Engineer: How does a small protein grip an exposed strand edge flanked by both greasy and charged side chains? That is the problem at this site on a bacterial peptidase M17 leucyl aminopeptidase domain protein.

The target sequence is: MPIFRLAPLAACLFSSLFTLNVFADTPQTSFPSPHGMTVTVKQIGPVTQTTDLQIITLLKHNPQGDQYIEAMQDFNDKQGGLLQALRERGEFIGELGETFLYTPPGQSITPRQVLLIGVGDEKNLSLESLRLAGRIAIREAVRLNAHHVSFAPTLRDQGSSVIEVGAGDAAVVEEGLLAYDTEKRLQAQGLAPAFDIQEWVIEAGPKYYQSVNTQIDRAIQQVSLTLQKKGTEPYVAASKK

The starting minibinder is: MKIFKRFEDDDGYTIEHVEYDVDDEWILFSQRVLDKDGKLITEISMYIRKEDIEKNIVIDDDGKKYYKTGNKLFPIED

Structure prediction before any mutation:
Amino acid sequence: MPIFRLAPLAACLFSSLFTLNVFADTPQTSFPSPHGMTVTVKQIGPVTQTTDLQIITLLKHNPQGDQYIEAMQDFNDKQGGLLQALRERGEFIGELGETFLYTPPGQSITPRQVLLIGVGDEKNLSLESLRLAGRIAIREAVRLNAHHVSFAPTLRDQGSSVIEVGAGDAAVVEEGLLAYDTEKRLQAQGLAPAFDIQEWVIEAGPKYYQSVNTQIDRAIQQVSLTLQKKGTEPYVAASKK
Amino acid sequence: MKIFKRFEDDDGYTIEHVEYDVDDEWILFSQRVLDKDGKLITEISMYIRKEDIEKNIVIDDDGKKYYKTGNKLFPIED
Repeated sequence: MPIFRLAPLAACLFSSLFTLNVFADTPQTSFPSPHGMTVTVKQIGPVTQTTDLQIITLLKHNPQGDQYIEAMQDFNDKQGGLLQALRERGEFIGELGETFLYTPPGQSITPRQVLLIGVGDEKNLSLESLRLAGRIAIREAVRLNAHHVSFAPTLRDQGSSVIEVGAGDAAVVEEGLLAYDTEKRLQAQGLAPAFDIQEWVIEAGPKYYQSVNTQIDRAIQQVSLTLQKKGTEPYVAASKK
Repeated sequence: MKIFKRFEDDDGYTIEHVEYDVDDEWILFSQRVLDKDGKLITEISMYIRKEDIEKNIVIDDDGKKYYKTGNKLFPIED
């Protein structure tokens, strides 16, 4: 038996499989960001993401009926309807600035903990609502000692098209990075304990992955320029200026 | 972070009421639930602009203060 035929095929297959593994299963793109936190756009959903803290923004509960589709439907169903039950019982309504932290039931989903962040009524939804969610997300991640943080899909999986997906994710990241800079400045002054978020994942579906990548890259570049202008100035309370 | 009240509920969970002065603009009120091993299992919280706090303070008949949002009352330090 010619060893040449078998050996070249086996080597090519191993090389091909290794190359395919680089491109397959979970496409992602990572960006460096200020203070050393990696921002990663990843084609994954909140049911299967392995993370310390899974963050999900939610519209305010609609007594006439909430909508969950695709990733949000899967997220609720895999937890036995827990998300919808919390909202119907009034335990988490989704008011702007409201949060709810919990440990997922049993082996229902892979995140260690989930943080729900309310963005309020869809009628009042704006980029500013999402900027607040980004600020909350990062400050909560620090307060909860989460080194690995993931941010859920857009409000489209809740039936809202008011905010364009990439623009919404960019707003979240911009404000989250500004909040992280404030946190690092407080730490440098000894006003907060030292802590580093190592990675912040932005979860994106296949339809939006490319647009989200482009807009996140741009958002990080804009924040980086803003922070270069600030330099290492200490945090100054507004009432002291 | 300030835990200003801690007690056990009837089911043996520890309940903590928390106030956190986030920065010049924001304050957090929260209620935490811990299991018997001290593991934080749930937390409900509300980020509030400091300028808006006084608009939504309610006081019960015993003089206890709460921040009201929707149908929820977040205990605050008396």

Analyst: Nothing here is measured, so all structures and effects on binding are computed predictions. Initially, the binder's fourth strand pairs with that edge, with backbone hydrogen bonds from Glu43, Ser45 and Tyr47 to target Leu101, Thr99 and Gly97, respectively.

Engineer: What does I44V+S45G do on that strand?

Analyst: It comes out far ahead in the prediction and becomes the current lead. Val44 still rests on target Phe100, while Gly45 keeps the pairing with target Thr99 and replaces serine's side-chain hydrogen bond with a backbone one. Binder Tyr20 also gains a hydrogen bond to target Arg143. Smaller side chains may let the strands settle together, though neither change can be credited alone.

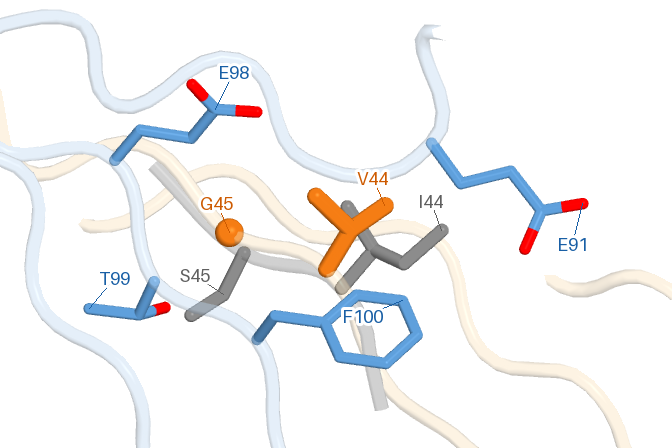
I44V+S45G is shown beside target Glu91, Glu98, Thr99 and Phe100, with old side chains gray, new ones orange and target residues blue. In every panel, a dashed line is a polar contact in that particular model; the discussion ignores those that don't recur across predictions.

Engineer: And adding T42I+Y47L?

Analyst: The modelled interface deteriorates sharply, leaving no reliable placement for the binder. In the lead, Thr42 touches target Phe100, and Tyr47 lies against target Thr99, Ile136, Arg139 and Glu140, hydrogen bonding to the last two. Leucine lacks both ring and hydroxyl, a plausible cause, although Ile42 may contribute.

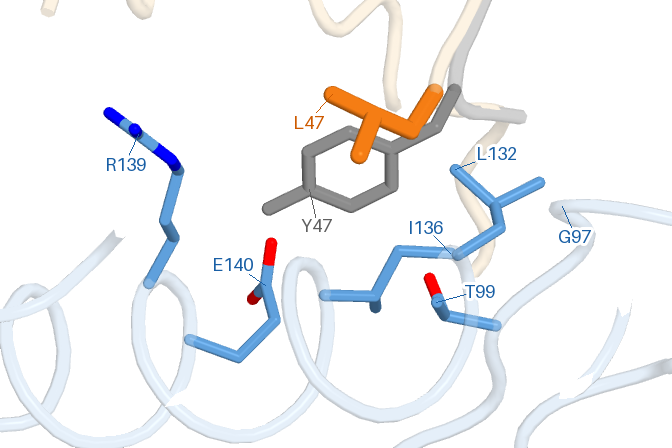
Y47L is shown with target Thr99, Ile136, Arg139 and Glu140.

Engineer: What about K5P, in the first strand?

Analyst: It is predicted to be strongly deleterious. Neither residue contacts the target steadily, yet binder Tyr20 loses target Arg143, and binder Thr42 loses target Phe100. Proline has no backbone amide hydrogen and may distort the sheet here.

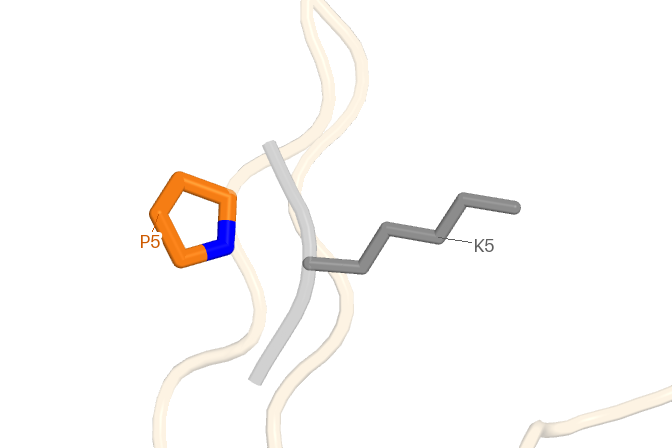
K5P is shown with the old binder laid onto the new pose and no target residue close enough to draw.

Engineer: How does L28W+T69S fare?

Analyst: It comes out behind in the prediction. On the third strand, Trp28 presses on target Arg143, which leucine only grazes, but binder Tyr20 loses its hydrogen bond to that arginine. Ser69 also retains little of threonine's contact with target Glu95. Either loss could matter.

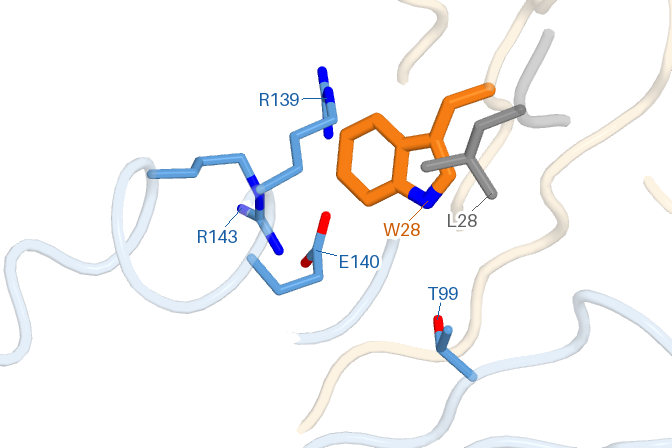
L28W is shown with target Thr99, Arg139, Glu140 and Arg143.

Engineer: And E43L+T69D?

Analyst: That pair is predicted to destabilize the complex severely, and no dependable pose emerges. Leucine cannot form binder Glu43's salt bridge with target Arg143, and Asp69 would put negative charge beside target Glu95. Both are plausible penalties.

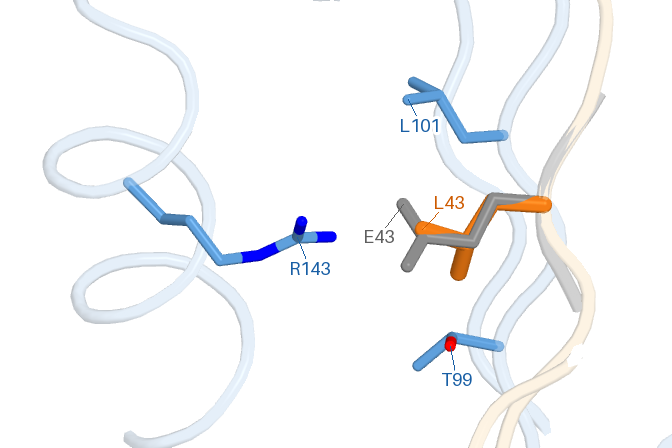
E43L is laid onto the earlier design's pose beside target Thr99, Leu101 and Arg143.

Engineer: What happens with Y20F+Y47L?

Analyst: It is expected to hurt badly, with the binder's position again uncertain. The changes remove hydroxyls facing target Arg143 and Glu140. Both designs containing Leu47 lose their pose, which points toward Tyr47 without isolating it.

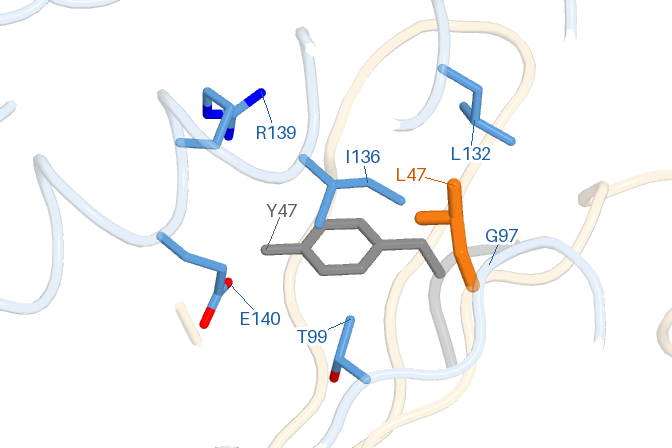
Y47L is shown with target Gly97, Ile136, Arg139 and Glu140.

Engineer: What about D21P, in the second strand?

Analyst: The modelled interface improves, making this the current lead. Asp21 has no steady target contact, whereas Pro21's backbone accepts a hydrogen bond from target Arg139. The ring may hold the backbone in a suitable shape, outweighing binder Trp26's lost contact with target Arg135.

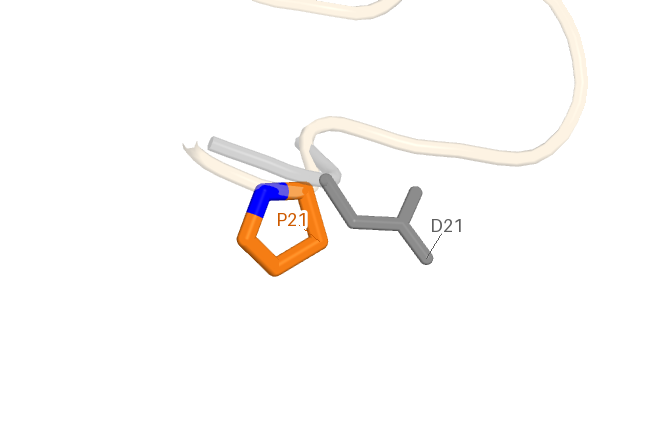
D21P is shown with no target residue close enough to draw.

Engineer: And D24N, in the following loop?

Analyst: It is predicted to be neutral, so the lead stands. Asp24 touches target Ala237 and hydrogen bonds to the backbone of target Ala238. Asparagine keeps neither contact, suggesting that they contribute little.

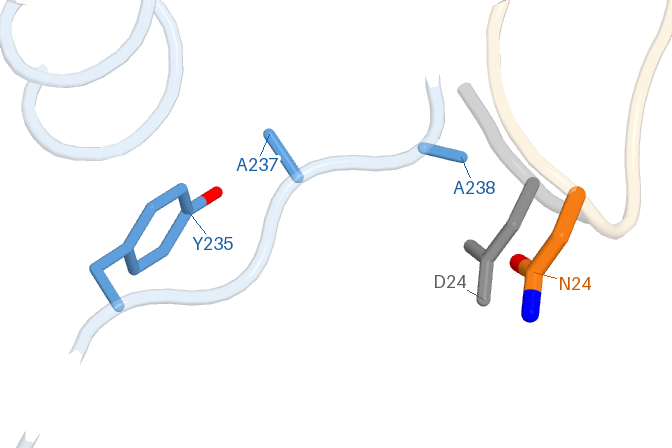
D24N is shown with target Tyr235, Ala237 and Ala238.

Engineer: How about D24G+E25D?

Analyst: This design falls behind in the prediction. Gly24 trades those alanine contacts for a backbone hydrogen bond to target Tyr235, while binder position 25 stays unengaged. The contacts do not explain the decline, though altered loop flexibility might.

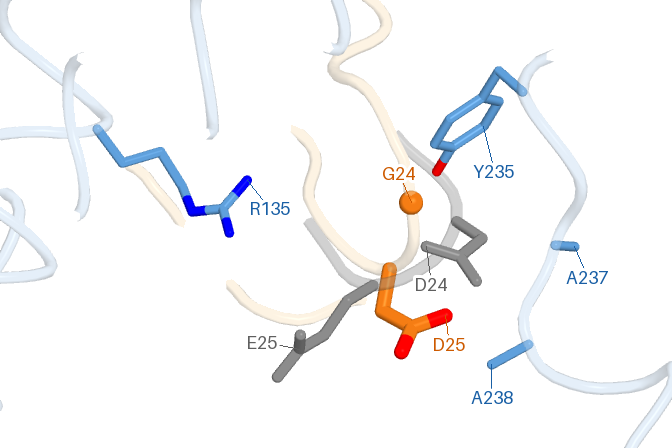
D24G+E25D is shown with target Arg135, Tyr235, Ala237 and Ala238.

Engineer: What does I41V do?

Analyst: The prediction is essentially unchanged, and Ile41 stays. Either side chain only brushes target Leu101, Tyr102 and Thr103, so trimming a carbon probably costs little.

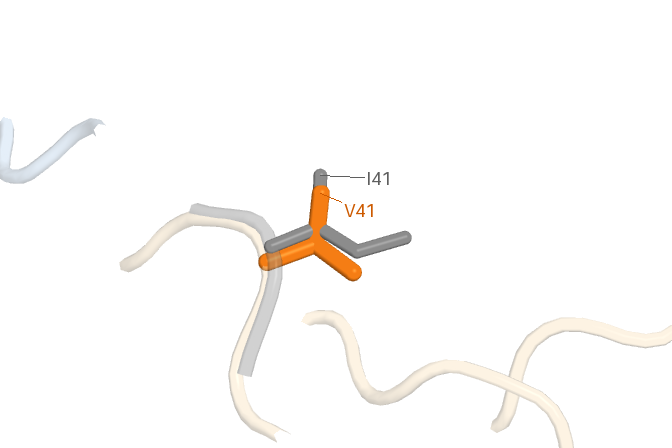
I41V is shown with no target residue near enough to draw.

Engineer: And D23T+T42K?

Analyst: The modelled interface deteriorates greatly. Thr23 loses aspartate's faint contact with target Arg135 and Tyr235, while Lys42, like threonine, lies on target Phe100. Removing an acid near arginine or adding a long cation to the pairing strand could be responsible.

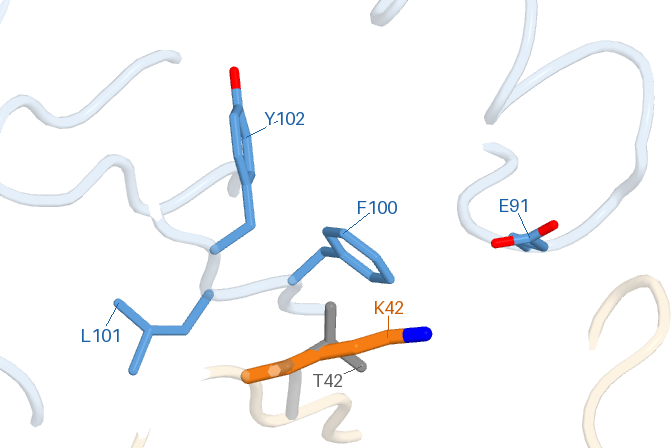
T42K is shown with target Glu91, Phe100, Leu101 and Tyr102.

Engineer: What about P21V?

Analyst: It is expected to hurt. The backbone hydrogen bond to target Arg139 disappears, even as binder Trp26 regains target Arg135. Both valine and aspartate lack that bond, supporting the idea that proline's shape favors it.

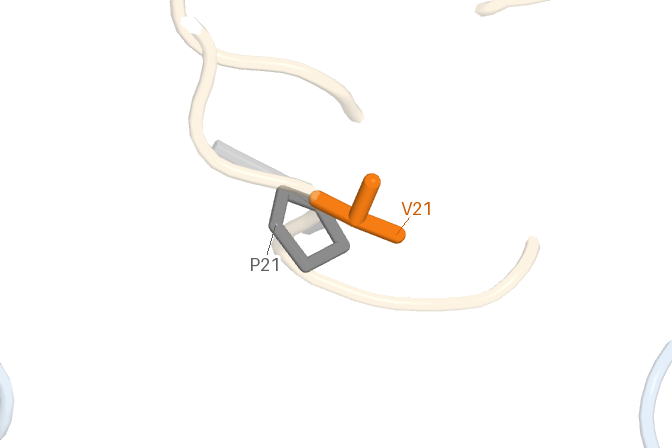
P21V is shown with no target residue within drawing range.

Engineer: How does L28F compare?

Analyst: It comes out level in the prediction and is not kept. Phe28 makes fuller contact with target Arg143 than leucine does, but binder Lys72 loses its hydrogen bond to target Glu91. Extra bulk here brings no evident gain.

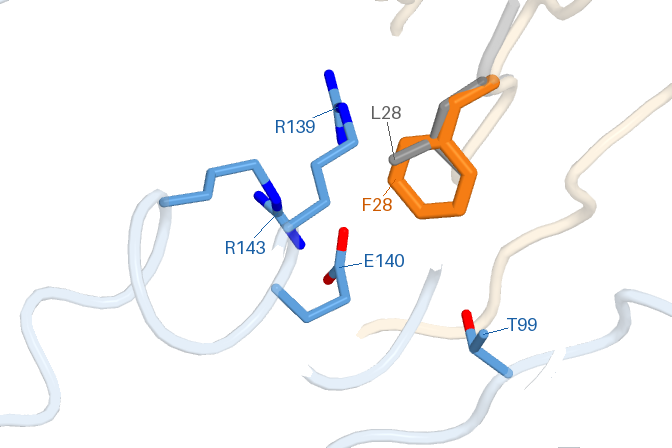
L28F is shown with target Thr99, Arg139, Glu140 and Arg143.

Engineer: And Y47E+E51Q?

Analyst: It is predicted to destabilize the complex greatly. Glu47 keeps the strand pairing, still touches target Ile136 and forms a salt bridge with target Arg139. However, tyrosine's broader packing and hydrogen bond to target Glu140 vanish, as does binder Pro21's bond. Binder position 51 has no steady contact either way, so losing tyrosine is the likelier cause.

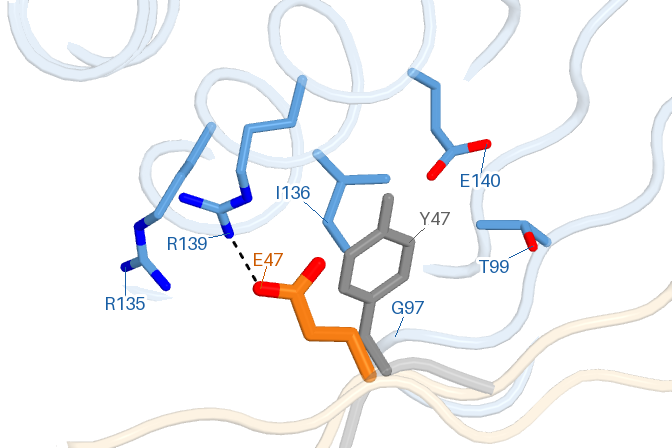
Y47E is shown with target Gly97, Ile136, Arg139 and Glu140.

Engineer: What comes of Y20W+K72N?

Analyst: It is predicted to be beneficial and becomes the current lead. Trp20 lies against target Arg143 without tyrosine's hydrogen bond. Asn72 keeps the bond to target Glu91's backbone but gives up lysine's salt bridge with target Glu98, while binder Thr69 settles against target Glu95 and Glu98. The broader ring or that repacking could explain the gain.

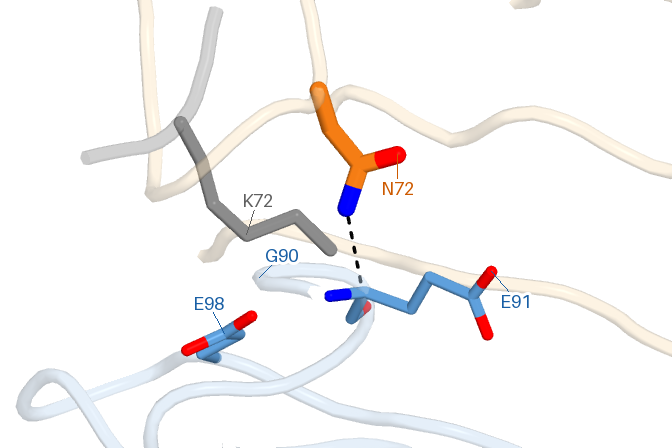
K72N is shown with target Gly90, Glu91 and Glu98, with the old binder laid onto the new pose.

Engineer: And E25D+T42D?

Analyst: It comes out behind in the prediction. Asp42 keeps threonine's contacts with target Phe100 and Tyr102, and Asp25 makes no steady ones, but binder Thr69 loses its new packing. Charge may sit poorly against those rings, although E25D also appears in another losing pair.

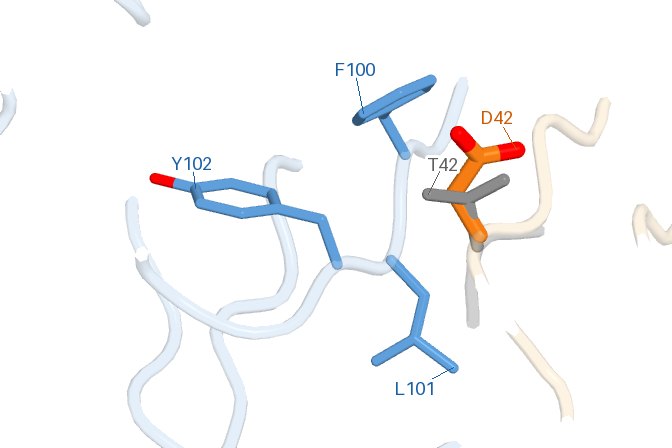
T42D is shown with target Phe100, Leu101 and Tyr102.

Engineer: Which design is best overall?

Analyst: The one carrying Y20W+D21P+I44V+S45G+K72N, far ahead of the start in the prediction and with a confidently modelled interface.

Its sequence is: MKIFKRFEDDDGYTIEHVEWPVDDEWILFSQRVLDKDGKLITEVGMYIRKEDIEKNIVIDDDGKKYYKTGNNLFPIED

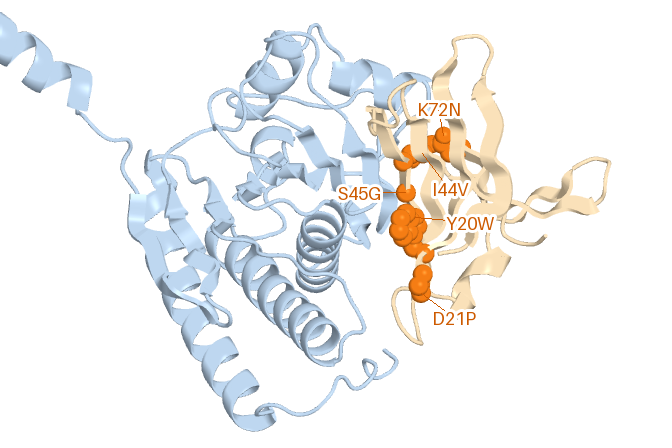
The final complex is shown with the target pale blue, the binder pale orange and side chains that differ from the start as orange spheres.

Engineer: What does this target want from a binder?

Analyst: The predictions favor a strand paired with target Gly97, Thr99 and Leu101, carrying compact Val44 and Gly45 together. Along it, they favor uncharged Thr42 against the target's aromatic rings, acidic Glu43 facing target Arg143, and Tyr47 offering both ring and hydroxyl to the neighboring target helix. Elsewhere, they prefer Pro21 for its backbone bond to target Arg139, and aromatic Trp20 combined with polar Asn72.

They argue against proline at binder position 5 and, less certainly because the changes come in pairs, against replacing binder Tyr47 or Glu43 or putting charge at position 42. A larger ring at binder position 28 offers no predicted benefit despite the added contact.